# Changes to an antibody Fv against reactive intermediate/imine deaminase

The target was reactive intermediate/imine deaminase from Pseudomonadota.

Target sequence: MTSILRHNLPGMPPSVSPSSHAVEADGLVFLTGQFGRDLHDPEAPLPDGIAAQTRRTLQNMRSVLADLGLDMRNVVSVRVFLTEFKRDYGEMNQAYAEFFEVDHRPTRTCVGVTQLVRDALVEIDCIAKR

Starting Fv, numbered sequentially along each chain: VH: EVQLVESGGGLVQPGGSLRLSCAASGFTLSRSAMSWVRQAPGKGLEWVSVIFGGDRTYYADSVKGRFTISRHNSKNTLYLQMNSLRAEDTAVYYCARLFLARSVWGQGTTVTVSS VL: DIVMTQSPSFLSASVGDRVTITCRASQGIFNWLAWYQQKPGKAPKLLIYAASKLQSGVPSRFSGSGSGTEFTLTISSLQPEDFATYYCQQLYDFESATFGQGTKLEIK

Predicted structure:
Amino acid sequence: MTSILRHNLPGMPPSVSPSSHAVEADGLVFLTGQFGRDLHDPEAPLPDGIAAQTRRTLQNMRSVLADLGLDMRNVVSVRVFLTEFKRDYGEMNQAYAEFFEVDHRPTRTCVGVTQLVRDALVEIDCIAKR
Amino acid sequence: EVQLVESGGGLVQPGGSLRLSCAASGFTLSRSAMSWVRQAPGKGLEWVSVIFGGDRTYYADSVKGRFTISRHNSKNTLYLQMNSLRAEDTAVYYCARLFLARSVWGQGTTVTVSS
Amino acid sequence: DIVMTQSPSFLSASVGDRVTITCRASQGIFNWLAWYQQKPGKAPKLLIYAASKLQSGVPSRFSGSGSGTEFTLTISSLQPEDFATYYCQQLYDFESATFGQGTKLEIK
């Protein structure tokens, strides 16, 4: 019997949007997109600049995975959304590389978008495998 | 009710081996990152090891190469295999799930390494 | 590894006093810090998570503050049951979740 598990993690801010923190089916774990918010003080301003926002975004993603008993090596697929693609792509990649070892990098799609919530510079989601 | 219970502590000679066990109830151990933390007599807490899903493991430098963290998913049990024991490994060993508001600790089991 | 340094290592205080204990991280950890209380012969008890969030069942006289590299645990009015050893722990690097060396709080 196949089941779908919807994870809403204690100690994370309650969702104010219609989403779960993660959804799990058949050993695949789908994470809701993260951005550079403070998960424990959601009203705080976003960090300045693409590098700080990328680091916080990926740390937020890493913390959701850790609560589910996973780490970044479990990530198989990533999407990166940038509002200033040409300006920010290089510096985003430098920060991004801090979170993924060369021999364990997931697949990735990175695209430019018109706007992200709260005028974020970057949003990142992922799919992980148990 | 979430609970962790350690066992397997005892007296062992330097160079010896010992395996600690930690039985988990009230949650699925394989869906959490699980840790061992130790405390030498009169000393502070020292993080020792963690195991993640997919059986990825990490160790403090002080134990790397001598200790092995593992688990048995159907028994819902965490283990710490300790080899080449030294006097400085004498401590109370705690099994723990260390994550924000969901942190849970066992009561500890005592390991004494003495000639 | 991220080194966590507590101060003071030892503190003597009276019932009713306000005390503060500090913890410094060797690099930025945002607010991924926990505070624990430990009494002799017992496992540590979580007091504060995410630097400032009070754990369920912990009295409101305990509070935490800070972010980045500097963190503070405050007990606003000491009670007899608060005499214990206190530890900070960083949970920023889950692969090496190190503790401070501890602060022993004793009755004056």
């Amino acid at each position: 019997m196949t089941s779908i598990l919807r994870h809403n993690l204690p100690g994370m801010p309650p969702s104010v949007s219609p989403s779960s923190h993660a959804v799990e089916a058949d050993g695949l774990v789908f994470l809701t997109g993260q951005f550079g918010r403070d998960l424990h003080d959601p009203e705080a301003p976003l960090p300045d600049g693409i590098a700080a926002q990328t680091r916080r975004t990926l740390q937020n993603m890493r913390s959701v995975l850790a609560d589910l008993g996973l780490d970044m090596r479990n990530v198989v697929s990533v999407r990166v959304f940038l509002t200033e693609f040409k300006r920010d792509y290089g510096e985003m990649n430098q920060a991004y590389a801090e979170f993924f070892e060369v021999d364990h990098r997931p697949t990735r799609t990175c695209v430019g978008v018109t706007q992200l919530v709260r005028d974020a510079l970057v949003e990142i989601d992922c799919i992980a495998k148990r | 009710e979430v609970q962790l219970v350690e066992s397997g502590g005892g007296l062992v000679q330097p160079g010896g081996s010992l395996r600690l066990s930690c039985a988990a109830s009230g949650f699925t151990l394989s869906r959490s990152a699980m840790s061992w933390v130790r405390q030498a007599p009169g000393k502070g807490l020292e993080w020792v090891s963690v195991i993640f899903g997919g059986d990825r493991t990490y160790y403090a430098d002080s134990v790397k190469g001598r200790f092995t963290i593992s688990r048995h998913n159907s028994k819902n049990t965490l283990y710490l295999q300790m080899n080449s024991l030294r006097a400085e490994d004498t401590a109370v060993y705690y099994c723990a799930r260390l994550f924000l508001a969901r942190s849970v600790w066992g009561q500890g089991t005592t390991v004494t390494v003495s000639s | 590894d991220i080194v966590m340094t507590q101060s003071p290592s030892f503190l003597s205080a009276s019932v009713g006093d306000r005390v503060t204990i500090t913890c410094r991280a060797s690099q930025g950890i945002f607010n991924w810090l926990a505070w624990y209380q430990q009494k002799p012969g017992k496992a540590p008890k979580l007091l504060i998570y995410a630097a400032s969030k009070l754990q369920s069942g912990v009295p409101s006289r305990f509070s935490g503050s800070g972010s980045g590299t500097e963190f503070t645990l405050t007990i606003s009015s000491l009670q007899p049951e608060d005499f214990a050893t206190y530890y900070c722990q960083q949970l920023y690097d889950f692969e090496s979740a190190t503790f401070g060396q501890g602060t022993k709080l004793e009755i004056k």

All structures and binding effects described here were computed, and none was measured.

## Leucine in place of VL Tyr92

The calculation disfavored leucine in place of VL Tyr92, in CDR-L3. The tyrosine had rested against Gln59 on a target helix and hydrogen-bonded to it through its own backbone. With leucine, the complex could not be placed reliably. Leucine has the same backbone groups, so the broad aromatic side chain probably helped seat the loop. The starting design remained the baseline.

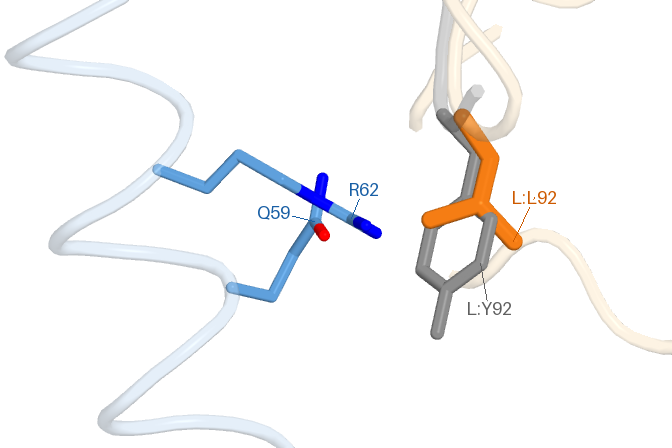
Leucine (orange) in place of VL Tyr92 (gray) is laid onto the earlier pose beside target Gln59 and Arg62 (blue). Each close-up shows one of several predicted models, with close polar atoms joined by dashes; the text goes by what most predictions agree on, which may be fewer bonds.

## Proline in place of VH Tyr58

Proline in place of VH Tyr58, in CDR-H2, was also disfavored. The tyrosine had hydrogen-bonded to Asp71 in a target loop, and the variant gave no dependable binding geometry. Proline cannot donate that bond and restricts the backbone, either of which may have mattered. Tyrosine was kept.

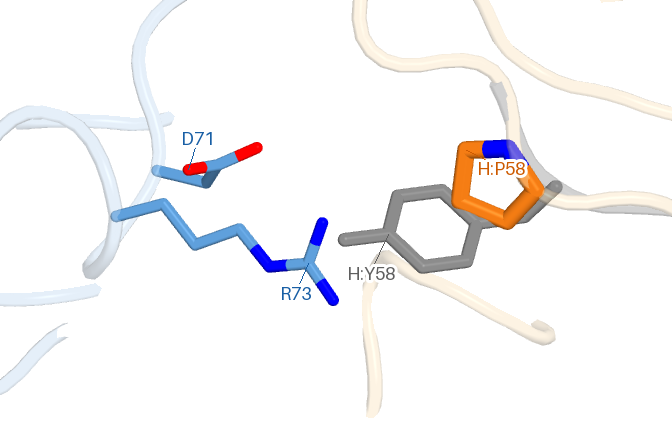
Proline in place of VH Tyr58 is shown with target Asp71 and Arg73.

## Methionine in place of VL Phe30

Methionine in place of VL Phe30, in CDR-L1, was favored by the calculation. Phenylalanine had leaned on target Arg56, while methionine reached Arg55, Arg56 and Gln59 along the same helix. These long polar side chains have hydrocarbon stems, and a flexible methionine may have fitted among them more easily than a rigid ring. This variant became the baseline.

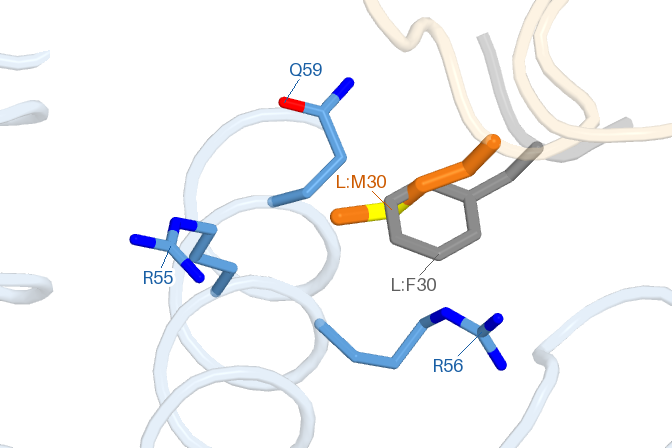
Methionine in place of VL Phe30 is shown with target Arg55, Arg56 and Gln59.

## Serine in place of VH Phe99

The calculation favored serine in place of VH Phe99, in CDR-H3. In the baseline, the ring lay against target Asp67, which serine only grazed. The larger differences were next door: VH Leu100 left target His40, settled against Ser63 and Asp67, and formed a backbone hydrogen bond to Asp67. Meanwhile, VH Arg102 lost its salt bridge to Asp67, and VL Met30 lost touch with target Arg55.

Removing a bulky, nonpolar ring from beside a carboxylate may have let the loop sit better on the helix. Serine was carried forward.

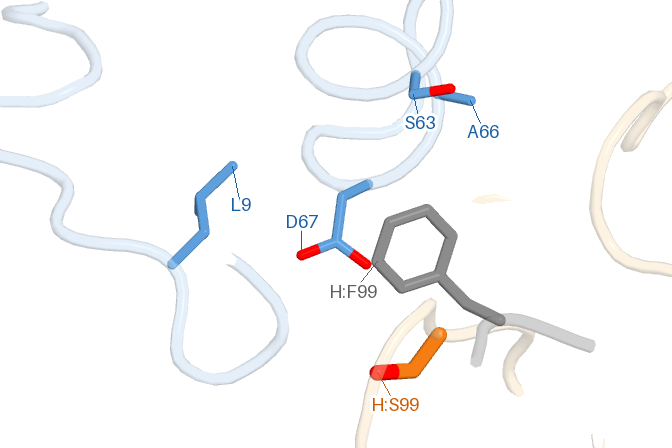
Serine in place of VH Phe99 is shown with target Leu9, Ser63, Ala66 and Asp67.

## Asparagine in place of VH Tyr58

Asparagine in place of VH Tyr58 was strongly disfavored. The tyrosine now only brushed target Asp71, but asparagine held no consistent contact at all, and the Fv shifted. VH Leu100 traded its hold on target Asp67 for contact with Ala66. VH Arg31 lost a salt bridge to target Glu24 and gained a hydrogen bond between its backbone and that of Gly69, while VL Met30 met target Phe99.

Together with the proline result, this suggested that tyrosine's length or ring mattered more than its light contact implied. The baseline stood.

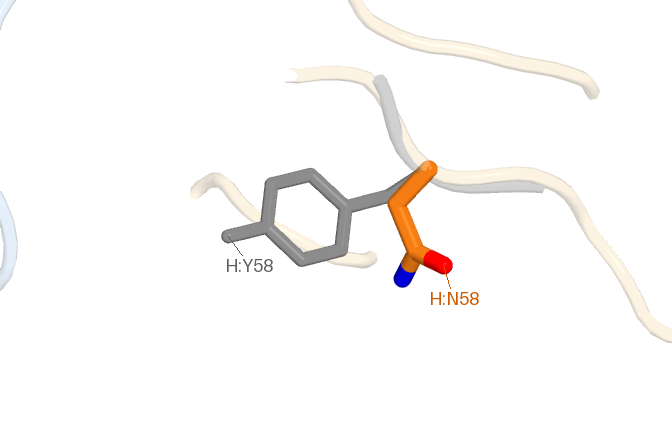
Asparagine in place of VH Tyr58 is shown with the old binder laid onto the new pose and no target residue near enough to draw.

## Aspartate in place of VL Phe94

The calculation strongly disfavored aspartate in place of VL Phe94, in CDR-L3. The ring had covered target Ala66, and without it the docking became uncertain. Aspartate removed a nonpolar surface and brought negative charge near target Asp67 and Asp71, although this variant alone could not separate those effects. It was not retained.

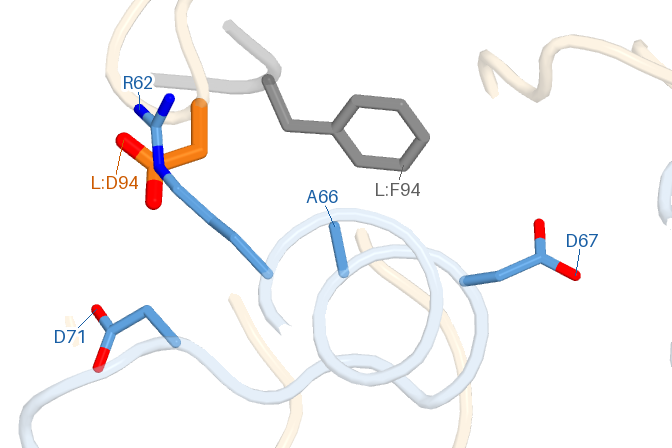
Aspartate in place of VL Phe94 is laid onto the earlier pose with target Arg62, Ala66, Asp67 and Asp71.

## Methionine in place of VL Phe94

Methionine in place of VL Phe94 was heavily disfavored as well. No trustworthy arrangement emerged to replace the one with the ring over target Ala66. Because methionine is neutral and hydrophobic, charge repulsion could not be the whole explanation at this position. Phenylalanine stayed.

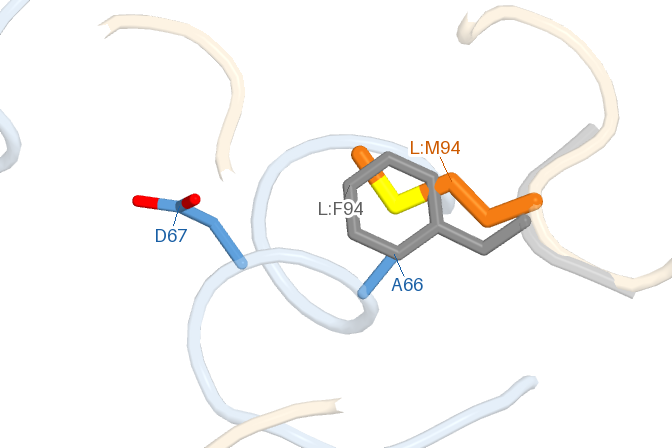
Methionine in place of VL Phe94 is shown with target Ala66 and Asp67.

## Alanine in place of VL Phe94

Alanine in place of VL Phe94 was likewise disfavored by a wide margin. It cut the side chain that had covered target Ala66 down to a methyl group, and the model again found no reliable fit. Charged, flexible and small replacements had all fared badly, which pointed to a need for the ring's flat bulk over this small helix residue. The baseline was unchanged.

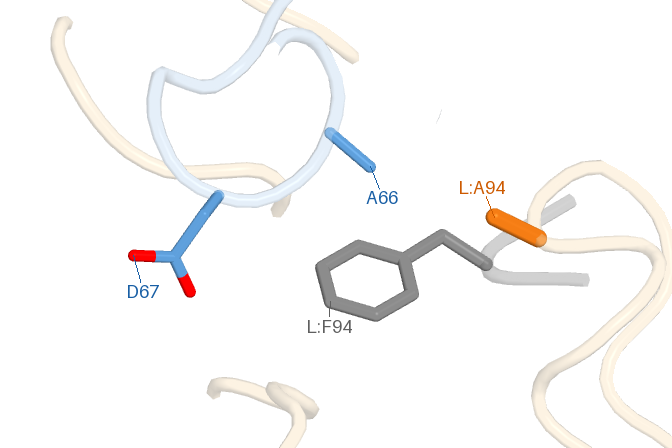
Alanine in place of VL Phe94 is shown with target Ala66 and Asp67.

## Alanine in place of VH Leu100 and histidine in place of VL Tyr92

Alanine in place of VH Leu100, combined with histidine in place of VL Tyr92, was strongly disfavored. Leucine's contacts with target Ser63 and Asp67, including the backbone hydrogen bond, gave way to a faint touch of alanine on Asp38. Where tyrosine had lain against target Gln59, histidine hydrogen-bonded to it, and the backbone bond at this position moved from Gln59 to Arg56.

The Fv also shifted, taking VH Phe52 off target Leu70 and Asp71, and VH Ala101 off target Pro10. The new polar bonds apparently did not make up for the lost packing, but neither change could be blamed individually. Both were dropped.

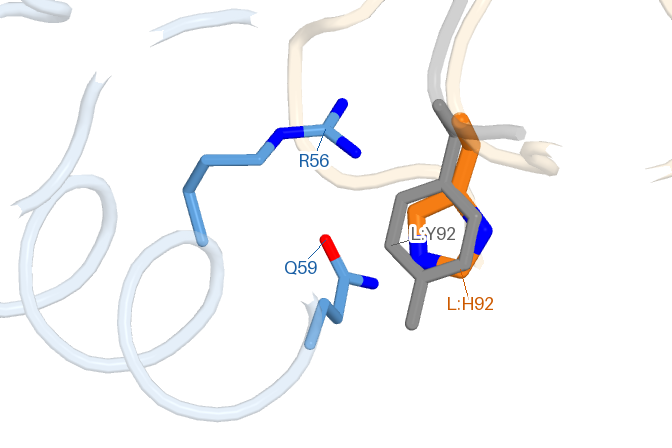
Histidine in place of VL Tyr92 is shown with target Arg56 and Gln59, with the old binder laid onto the new pose.

## Tyrosine in place of VH Ala33

The calculation came out firmly against tyrosine in place of VH Ala33, in CDR-H1. Alanine had made glancing contact with target Ala66 and Gly69, where the helix ends in a loop. The variant's position on the target was poorly defined, plausibly because there was too little room for a large ring. Alanine was kept.

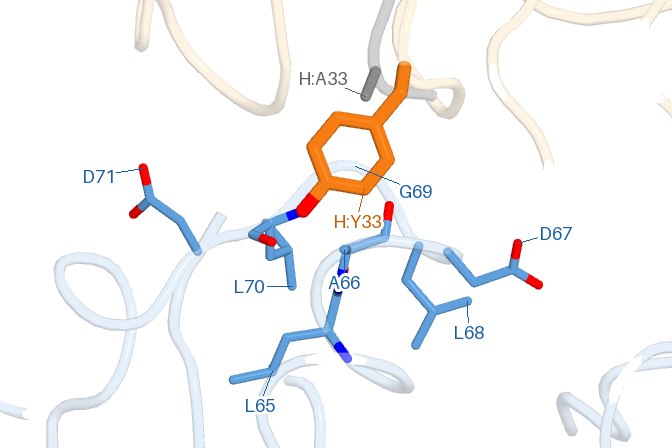
Tyrosine in place of VH Ala33 is laid onto the earlier pose with target Leu65 through Asp71.

## Asparagine in place of VL Tyr49

Asparagine in place of VL Tyr49, a framework residue, was strongly disfavored. Tyrosine had only skimmed target Gly11, yet the variant yielded no convincing complex. So slight a contact did not explain the result, and the ring may instead have supported the neighboring binder loops. The change was discarded.

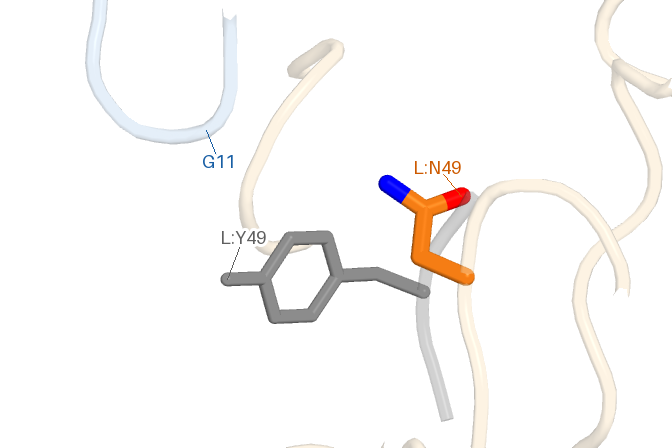
Asparagine in place of VL Tyr49 is shown with target Gly11.

## Serine in place of VL Asn31

Serine in place of VL Asn31, in CDR-L1, was favored. Both side chains sat against His40 in a target loop. Elsewhere, VH Phe52 gained contact with target Ala66, and VL Met30 lost contact with target Gln59. A smaller polar residue may have fitted more comfortably beside the histidine, but the contacts offered no clear explanation. Serine joined the baseline.

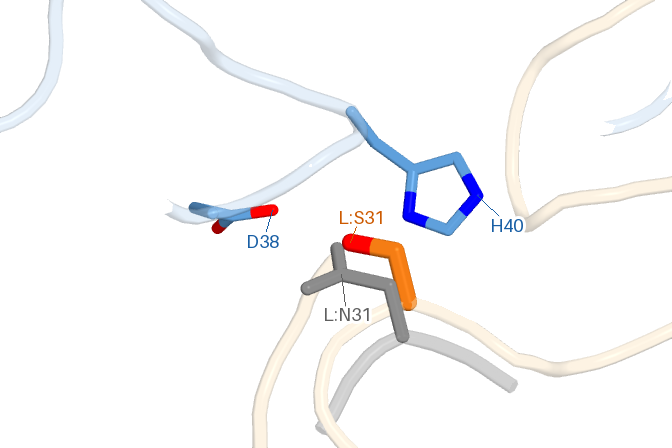
Serine in place of VL Asn31 is shown with target Asp38 and His40.

## Aspartate in place of VH Ser32 and histidine in place of VH Leu100

The calculation favored aspartate in place of VH Ser32 together with histidine in place of VH Leu100. Position 32, in CDR-H1, stayed marginal, brushing target Asp67 and Gly69 instead of Leu68 and Gly69. Histidine preserved leucine's packing against target Ser63 and Asp67 and its backbone hydrogen bond, and added a side-chain hydrogen bond to Asp67.

Further hydrogen bonds appeared from the backbone of VH Gly53 to target Asn74, from VH Tyr58 to target Asp71, and from VH Arg102 to the backbone of target Asp67. VH Phe52 lost its contact with target Ala66. A ring that both fills space and donates a hydrogen bond plausibly suited this acidic spot, though the credit belonged to the pair. Both changes were carried forward.

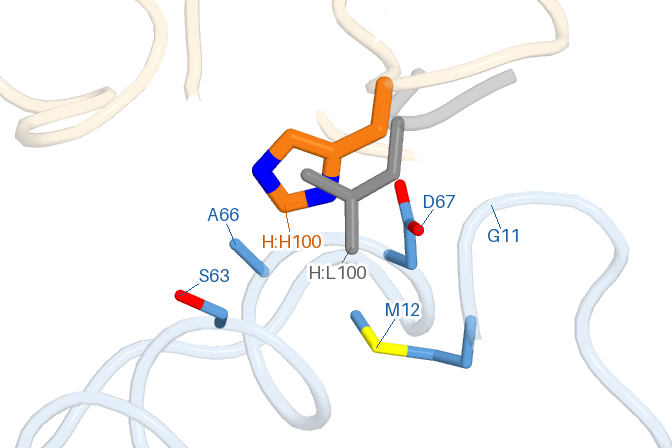
Histidine in place of VH Leu100 is shown with target Gly11, Met12, Ser63, Ala66 and Asp67.

## Valine in place of VL Ala50

Valine in place of VL Ala50, in CDR-L2, was neither favored nor disfavored to any real degree. It kept alanine's contact with target His40 and also reached Gly11, as did VL Trp32. The site seemed to have room for a slightly larger side chain, but the added contact brought no clear predicted benefit. The baseline kept alanine.

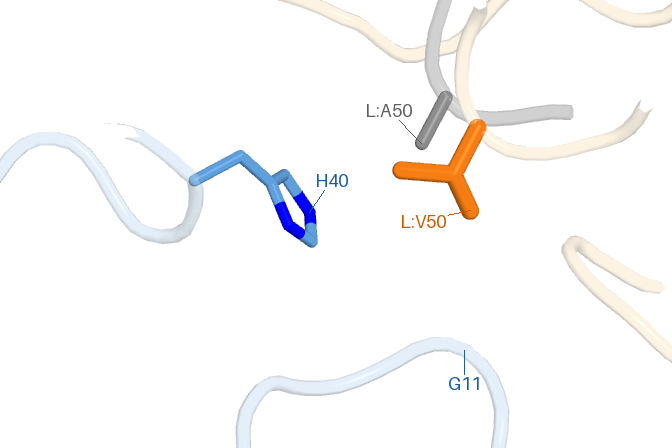
Valine in place of VL Ala50 is shown with target Gly11 and His40.

## Serine in place of VH Phe52

Serine in place of VH Phe52, in CDR-H2, was strongly disfavored by the calculation. The ring had spread across target Gly69, Leu70 and Asp71, and with serine the binding mode could not be resolved. Serine was probably too small to cover this loop, so phenylalanine was retained.

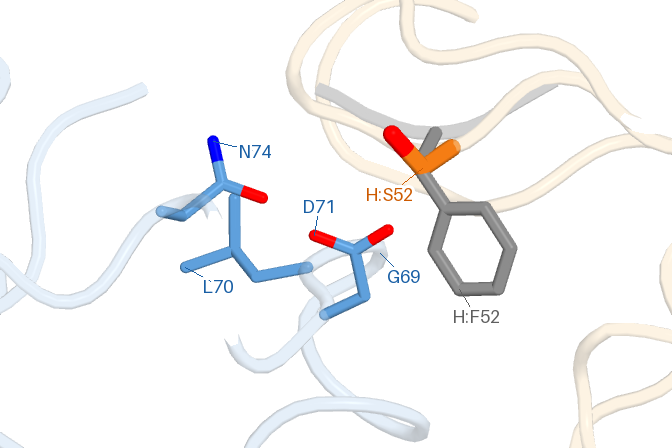
Serine in place of VH Phe52 is laid onto the earlier pose with target Gly69, Leu70, Asp71 and Asn74.

## The resulting design and what the target wanted

The best design carried VH Asp32, Ser99 and His100 with VL Met30 and Ser31. The calculation favored it greatly over the start and modelled its interface with confidence.

Final sequence: VH: EVQLVESGGGLVQPGGSLRLSCAASGFTLSRDAMSWVRQAPGKGLEWVSVIFGGDRTYYADSVKGRFTISRHNSKNTLYLQMNSLRAEDTAVYYCARLSHARSVWGQGTTVTVSS VL: DIVMTQSPSFLSASVGDRVTITCRASQGIMSWLAWYQQKPGKAPKLLIYAASKLQSGVPSRFSGSGSGTEFTLTISSLQPEDFATYYCQQLYDFESATFGQGTKLEIK

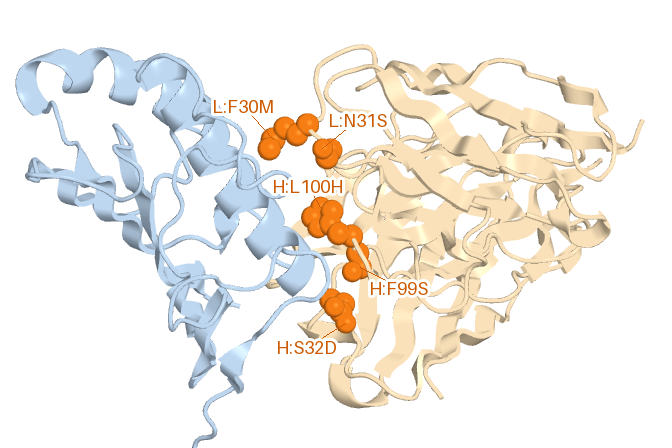
The final complex is shown with the target in pale blue, the binder in pale orange and the changed side chains as orange spheres.

The predictions favored aromatic cover along the target helix from Arg56 to Asp67 and the loop after it: VL Tyr92 on Gln59, VL Phe94 on Ala66 and VH Phe52 across Gly69 to Asp71. VL Trp32, which was never varied, spanned target Met12, Leu39, His40 and Ser63.

Around the target's acidic residues, the favored design used hydrogen-bond donors. VH Ser99 and His100 engaged Asp67, while VH Tyr58 and Arg56 engaged Asp71. VL Asp93 and Glu95 formed salt bridges with target Arg62, though these positions were also untested. A flexible methionine at VL 30 suited target Arg56 and Gln59, and small residues at VL 31 and 50 sufficed beside target His40.

The predictions argued against large rings at VH 33 and 99, and against giving up those at VH 52 and 58 or VL 49, 92 and 94, even where the direct contact looked slight.